# Nanobody mutations at the surface of UPF0102 protein VP0448

The nanobody covered a patch of the bacterial UPF0102 protein VP0448 where β-strands met a helix and the loop that followed it. Hydrophobic side chains there lay among arginines, glutamines and a glutamate. All structures and binding effects described here were inferred by computation, and none was measured.

Target sequence: MGLFSKRQIGNQYETLAKQYLQRQGLRFLDQNYLTKFGEIDLIFQQDETIVFVEVKYRKNDHFGSAAEMVTNAKMRKLIKTAQVWLSQQRTMNTIDYRFDVIAIHDSGRDINWIQNAISEG

Starting nanobody: QVQLQESGGGLVQAGGSLRLSCTTSGFTSSGRAMSWFRQAPGEEREFVGAIRSNRLFTDYADSVKGRFTISRDNAKNTFYLQMNSLKTEDTAVYYCAASKSIILGKEEYFDYWGQGTQVTVSS

Structure prediction before any mutation:
């Protein structure tokens, strides 16, 4: 038994979030999508909407809201990254999308799904 | 239950044409993408093209653009692949597939599959 790296711990929480959303009936599409503008942790489809997901985890349970305020600059980076992903897909229609947050506390025992957690405005 | 059945495969000389059919049953095609994939011996299954059930929107792999055409006849619950100017590298088992995914192009996005029909293009 050895120490887990930060990447290994992050991967574990992303896996928990992925499994949680699949149990909620969402269709998994992609993960860990990286561009020069930023990164998206998980990408799902719910009905006719693409759901871009940020996974947040904390050791401490003192954090009150999993959806922290996102600066306009951070939001623009997320939107640009999502648009790059969308432009690379074979799709049939104009696509609706949104940004959600999965907040994980208590070493994975507390999973909170916050829909539309990051909005344009 | 959902079933897809391909037909129309066979042997054809290079430069020739062939039309594959996919008959569907047990589902409404509303909101679904219908797609053709193919698999040559020793290769992974590759996307050929797709059509959405409620419109004429189509998409094709670069290797078949301009030679292959996807169409449908909703009255017959039938979905077609017209293959023209066939090449020996088009030899493969051809599969029809259906999905509710709005993202296409990978076999993992498709929920239902036919059993396949062999197309062999000889020189």

Numbering is sequential along each chain and follows no antibody scheme. In the starting model, the binder's CDR3 placed I102 against target Q45, E48, I50 and I95, and I103 against target L29, I50, W85 and Q89. Binder F47, D59, Y60 and L104 gathered around target R90. Salt bridges joined binder R52, D59 and D111 to target E48, R90 and R27, respectively.

A script chose the mutations. Each variant was made from the best design so far, the incumbent, and compared with it.

## I103L/G105R

The CDR3 variant I103L/G105R ranked far worse than the starting design and was dropped. Binder I103 had rested on the hydrophobic patch around target L29 and W85, while G105 had only grazed target R90. The variant could not be placed reliably, so its contacts were unknown. Leucine branches differently from isoleucine, and arginine adds bulk and positive charge near R90, so either might have been responsible.

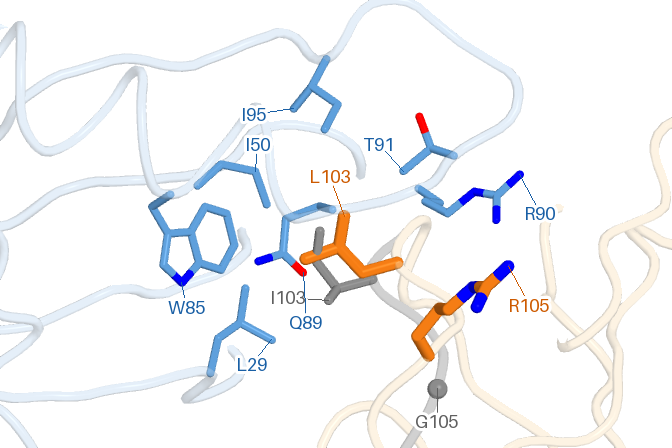
Binder I103L/G105R near target L29, I50, W85 and R90, with old side chains in gray, new ones in orange and target residues in blue. Only one of the repeated predictions is pictured each time, with dashes for its possible hydrogen bonds; only those that persist from model to model count as bonds in the text.

## R55K

R55K, in CDR2, left predicted affinity about the same, and the starting design remained the incumbent. Neither arginine nor lysine made a consistent contact with the target, and the exchange preserved the positive charge, which probably explained the neutral result.

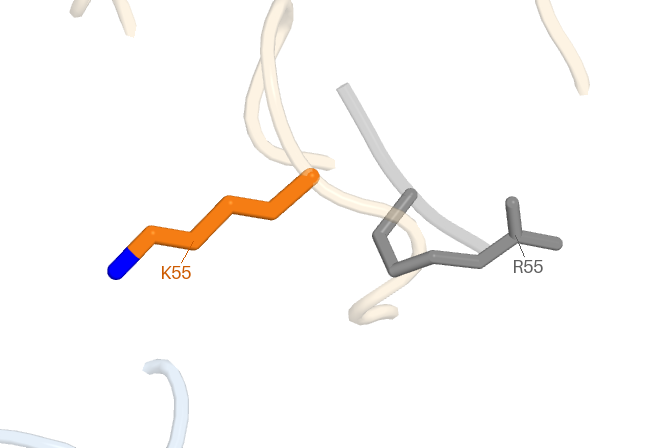
Binder R55K, with no target residue near enough to be drawn.

## R52S/L104P

With R52S in CDR2 and L104P in CDR3, predicted affinity fell sharply, and the pair was discarded. Binder R52 had paired with target E48 and leaned on M92. Binder L104 had touched target R90 and M92 and formed a main-chain hydrogen bond with the R90 backbone. No dependable binding mode emerged for the variant. Serine lacks arginine's reach and charge, and proline constrains the backbone, making both plausible causes.

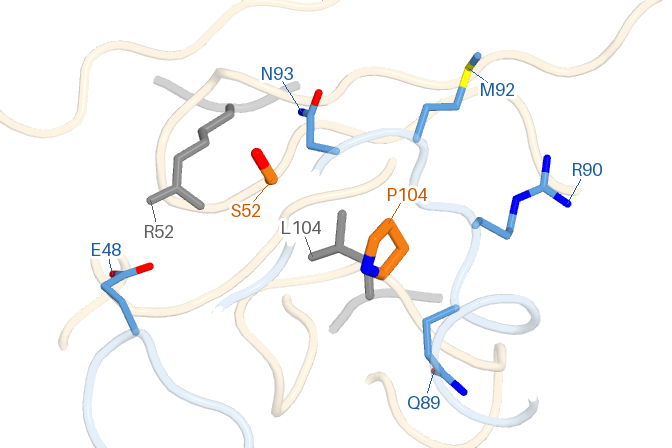
Binder R52S/L104P beside target E48, R90 and M92.

## D59W/K100W

D59W in CDR2 together with K100W in CDR3 scored below the incumbent and was not kept. Binder D59 had formed the salt bridge to target R90, and the backbone of binder K100 had hydrogen-bonded to target Q45. The variant's position on the target was uncertain. Losing the charge pair may have mattered, as may the difficulty of fitting either large indole ring.

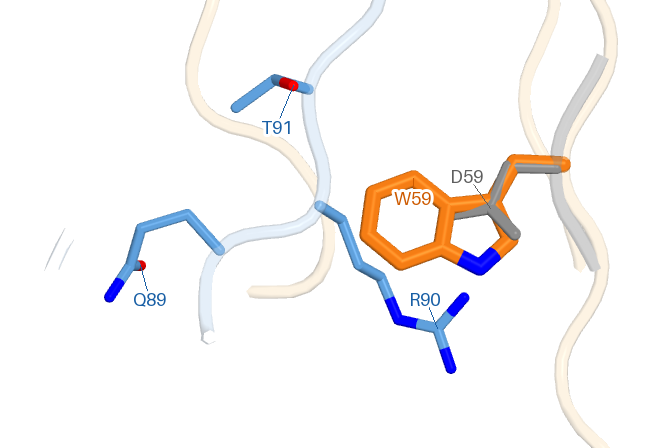
Binder D59W near target Q89, R90 and T91, with the variant laid onto the earlier design's pose.

## L104P

On its own, L104P was computed to be strongly unfavorable, leaving the incumbent unchanged. The leucine had held CDR3 against target R90 and M92, whereas the proline variant yielded no trustworthy complex. Proline has no amide hydrogen to donate and allows few backbone angles, so it probably disrupted the main-chain pairing with R90. This mutation was enough to account for the R52S/L104P result, although that did not show R52S to be harmless.

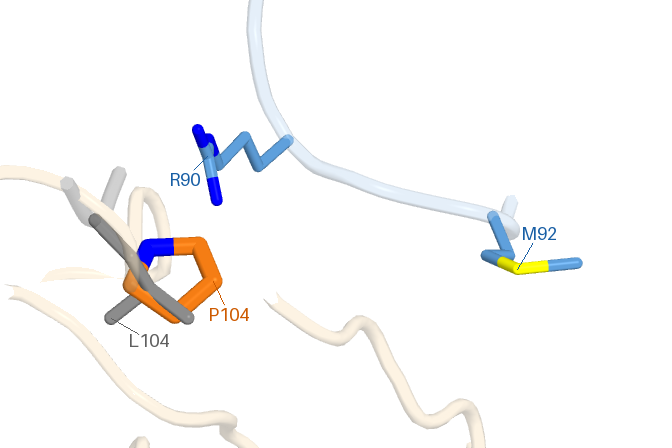
Binder L104P next to target R90 and M92.

## I103V

Predicted affinity rose with I103V in CDR3, and this variant became the incumbent. Valine kept the contacts with target L29, W85 and Q89 but no longer reached I50. Nearby, binder I102 gained contact with target T49, and binder Y109 formed a hydrogen bond to target Q89. Valine is β-branched like isoleucine but one carbon smaller, which may have let the loop settle more closely around the patch.

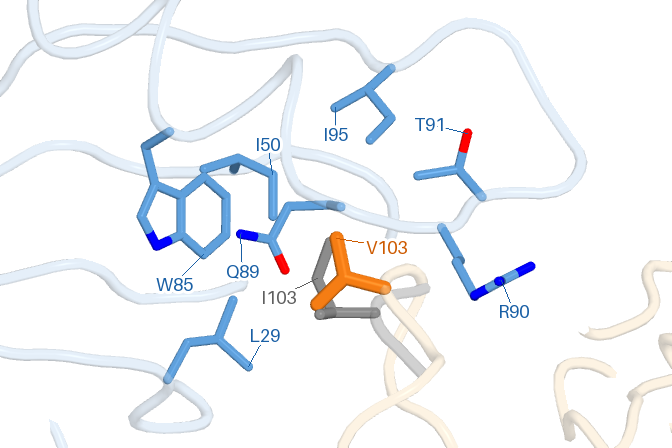
Binder I103V among target L29, I50, W85 and Q89.

## L104P/G105R

Added to the I103V design, the CDR3 pair L104P/G105R had a large negative predicted effect and was rejected. Binder L104 had supplied the backbone hydrogen bond to target R90, which G105 had merely brushed. The new complex was too uncertain to interpret. Since proline had already been damaging alone, the result revealed little about arginine at position 105.

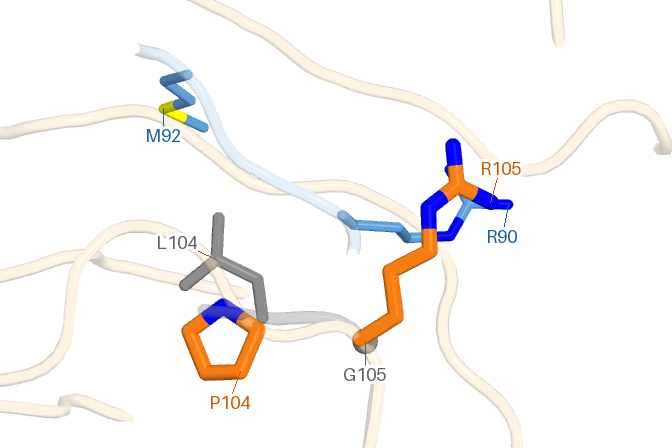
Binder L104P/G105R near target R90 and M92, with the variant superimposed on the earlier design's pose.

## S101A/V103W

S101A/V103W, also in CDR3, scored far below the incumbent and was set aside. Binder S101 had made only glancing contact with target R27, L29 and Q45, while V103 had sat against target L29, W85 and Q89. The variant found no convincing placement. Crowding by tryptophan seemed the likelier cause at a site that had favored a smaller residue, but the loss of the serine hydroxyl was not tested separately.

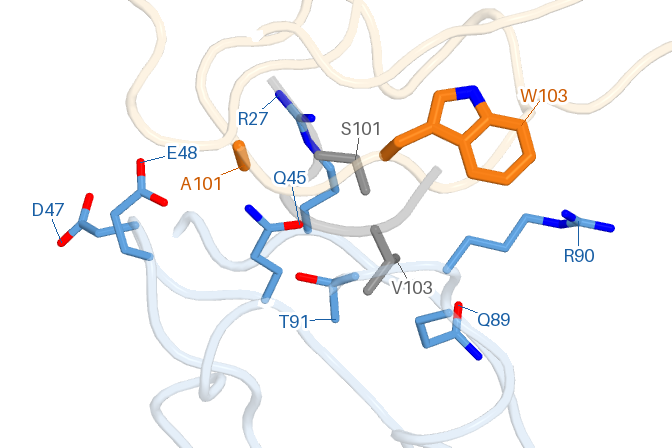
Binder S101A/V103W with target R27, Q45, Q89 and R90.

## R32F/F57E

R32F in CDR1 combined with F57E in CDR2 ranked better, and both were carried forward with I103V. Binder position 32 had no lasting contact with the target as either residue. At position 57, glutamate lay against target M92 as phenylalanine had, and elsewhere the salt bridge between binder R52 and target E48 disappeared. These contacts did not explain the gain, and neither mutation could be credited alone.

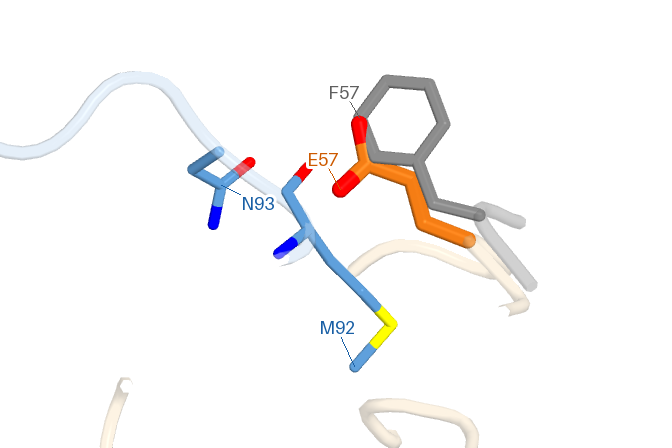
Binder F57E beside target M92 and N93.

## R52Y/R55G

The predicted effect of R52Y/R55G in CDR2 was positive, making this variant the incumbent. Binder R52 had by then touched only target M92. Tyrosine spread across target R90, T91 and M92 and hydrogen-bonded to the T91 backbone. Glycine gave up a hydrogen bond that binder R55 had made to target N93 in the previous incumbent.

Around them, binder N54 met target M92 and binder E57 bonded to the backbone of target N93, while binder L104 lost its packing against target R90 and M92. An aromatic ring with a polar tip plausibly suited this loop, and glycine may have helped CDR2 adjust, but their contributions were not separated.

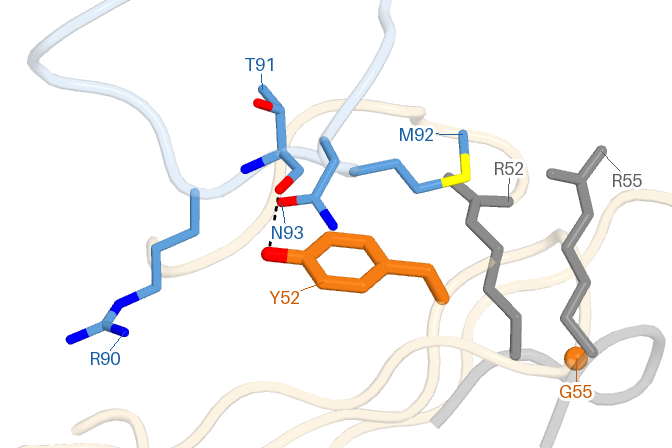
Binder R52Y/R55G along target R90, T91, M92 and N93.

## D59Y/I102L

Predicted affinity fell steeply with D59Y in CDR2 and I102L in CDR3, so neither was retained. Tyrosine still touched target R90 but could not replace the aspartate's salt bridge, and the backbone hydrogen bond from binder Y60 to R90 also vanished. Leucine kept the same partners as isoleucine, target Q45, E48, T49, I50 and I95. The contacts therefore pointed to the lost polar interactions with R90, though a poorer fit of leucine could not be excluded.

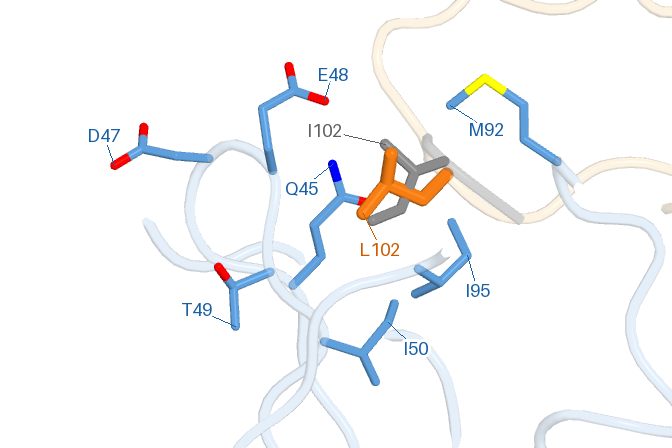
Binder I102L among target Q45, E48, T49, I50 and I95.

## K100S/S101W

The CDR3 variant K100S/S101W ranked worse, and the incumbent stood. Binder S100 preserved the backbone hydrogen bond to target Q45 and added hydrogen bonding to target R27. Binder W101 touched R27, as serine had, and extended to target L29. However, binder V103 lost contact with target W85, and binder Y109 lost its hydrogen bond to target Q89. The gains along the strand may have come at the cost of drawing CDR3 away from the helix.

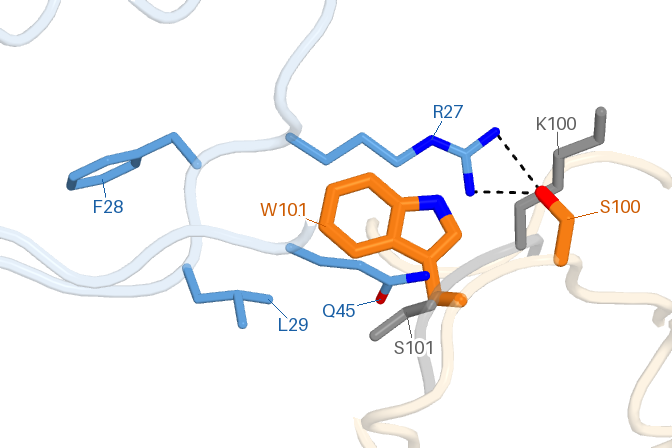
Binder K100S/S101W facing target R27, F28, L29 and Q45.

## S30K/N54T

S30K in CDR1 with N54T in CDR2 was computed to be roughly neutral and was not adopted. Binder position 30 did not engage the target steadily before or after. Threonine at position 54 touched target M92 as asparagine had, suggesting that either small polar residue could serve there.

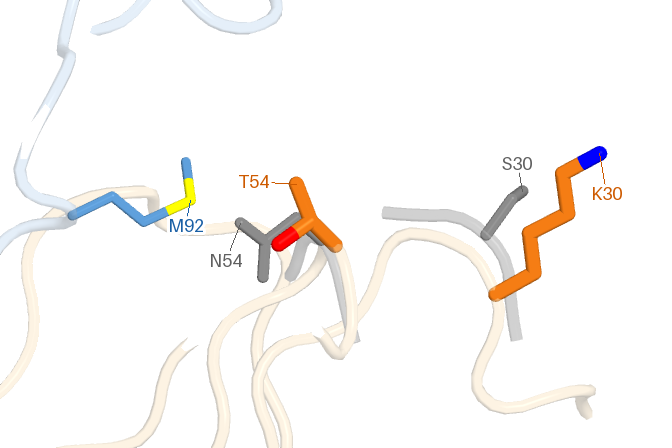
Binder S30K/N54T with target M92.

## S101W/I102V

S101W/I102V in CDR3 ranked far worse than the incumbent and was discarded. Binder S101 had rested against target R27, and I102 had fitted among target Q45, E48, T49, I50 and I95. No reliable arrangement was obtained for the variant. Valine may have been too short to fill that site, but S101W had also appeared in an earlier unfavorable pair, so the cause remained open.

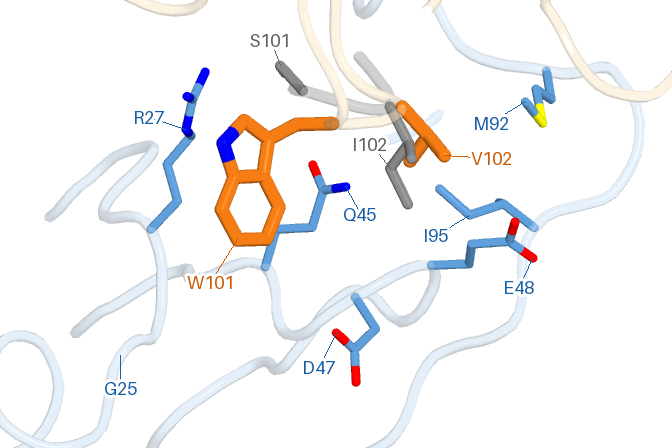
Binder S101W/I102V near target R27, Q45, E48 and I95.

## Y52S/V103F

Y52S in CDR2 with V103F in CDR3 was computed to be highly unfavorable, and the incumbent was kept. Binder Y52 had covered target R90, T91 and M92, while V103 had contacted target L29, W85, Q89 and T91. The variant's contacts could not be assigned with confidence. Serine removed a broad aromatic surface and phenylalanine added bulk where valine had fitted, so either could have unsettled the interface.

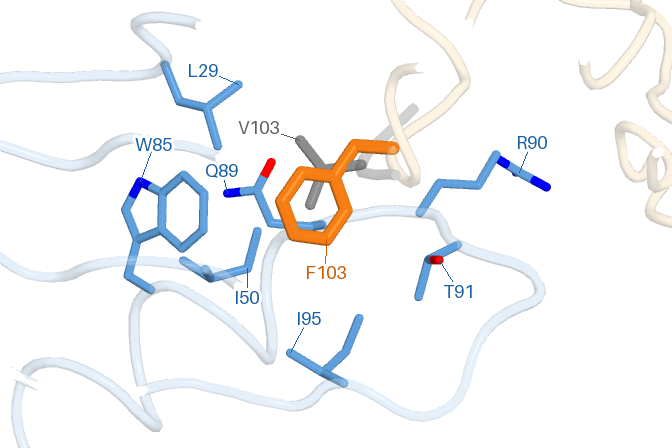
Binder V103F among target L29, I50, W85, Q89 and T91.

## R32F/R52Y/R55G/F57E/I103V

The best design overall carried R32F/R52Y/R55G/F57E/I103V. It ranked far better than the starting nanobody, and its interface was predicted with moderate confidence.

Final nanobody: QVQLQESGGGLVQAGGSLRLSCTTSGFTSSGFAMSWFRQAPGEEREFVGAIYSNGLETDYADSVKGRFTISRDNAKNTFYLQMNSLKTEDTAVYYCAASKSIVLGKEEYFDYWGQGTQVTVSS

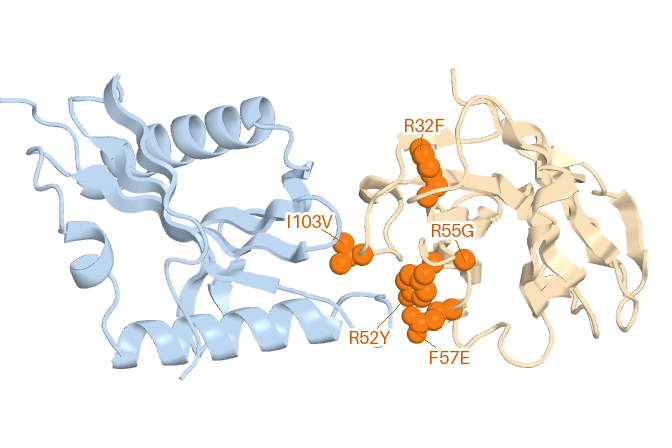
The whole final complex, with the target in pale blue, the binder in pale orange and side chains that differ from the start as orange spheres.

## What the predictions favored against VP0448

The predictions favored compact, β-branched hydrophobic residues at the center of CDR3. Binder I102 occupied the site beside target I50 and I95, and V103 lay against target L29 and W85. Valine over isoleucine at 103 was the only gain traced to a single mutation. Variants with leucine, phenylalanine or tryptophan at 103, leucine or valine at 102, or tryptophan at 100 or 101 all ranked worse, although each carried a second mutation.

Along the target loop from R90 to N93, the favored design combined charge pairing with hydrogen bonds to the backbone. Target R90 was held by an acidic side chain at binder 59, the aromatic framework residue F47, and the backbones of Y60 and L104. Binder Y52 and E57 bonded to the main chain of target T91 and N93, though they arrived with G55 and F32, respectively, and were never tested alone. Elsewhere, binder D111 paired with target R27 and binder Y109 bonded to target Q89.

The clearest thing to avoid was proline at binder 104. Paired mutations also argued, less directly, against an aromatic residue at 59 or serine at 52. Added contacts near target R27 did not raise predicted affinity when those with W85 and Q89 were lost alongside them.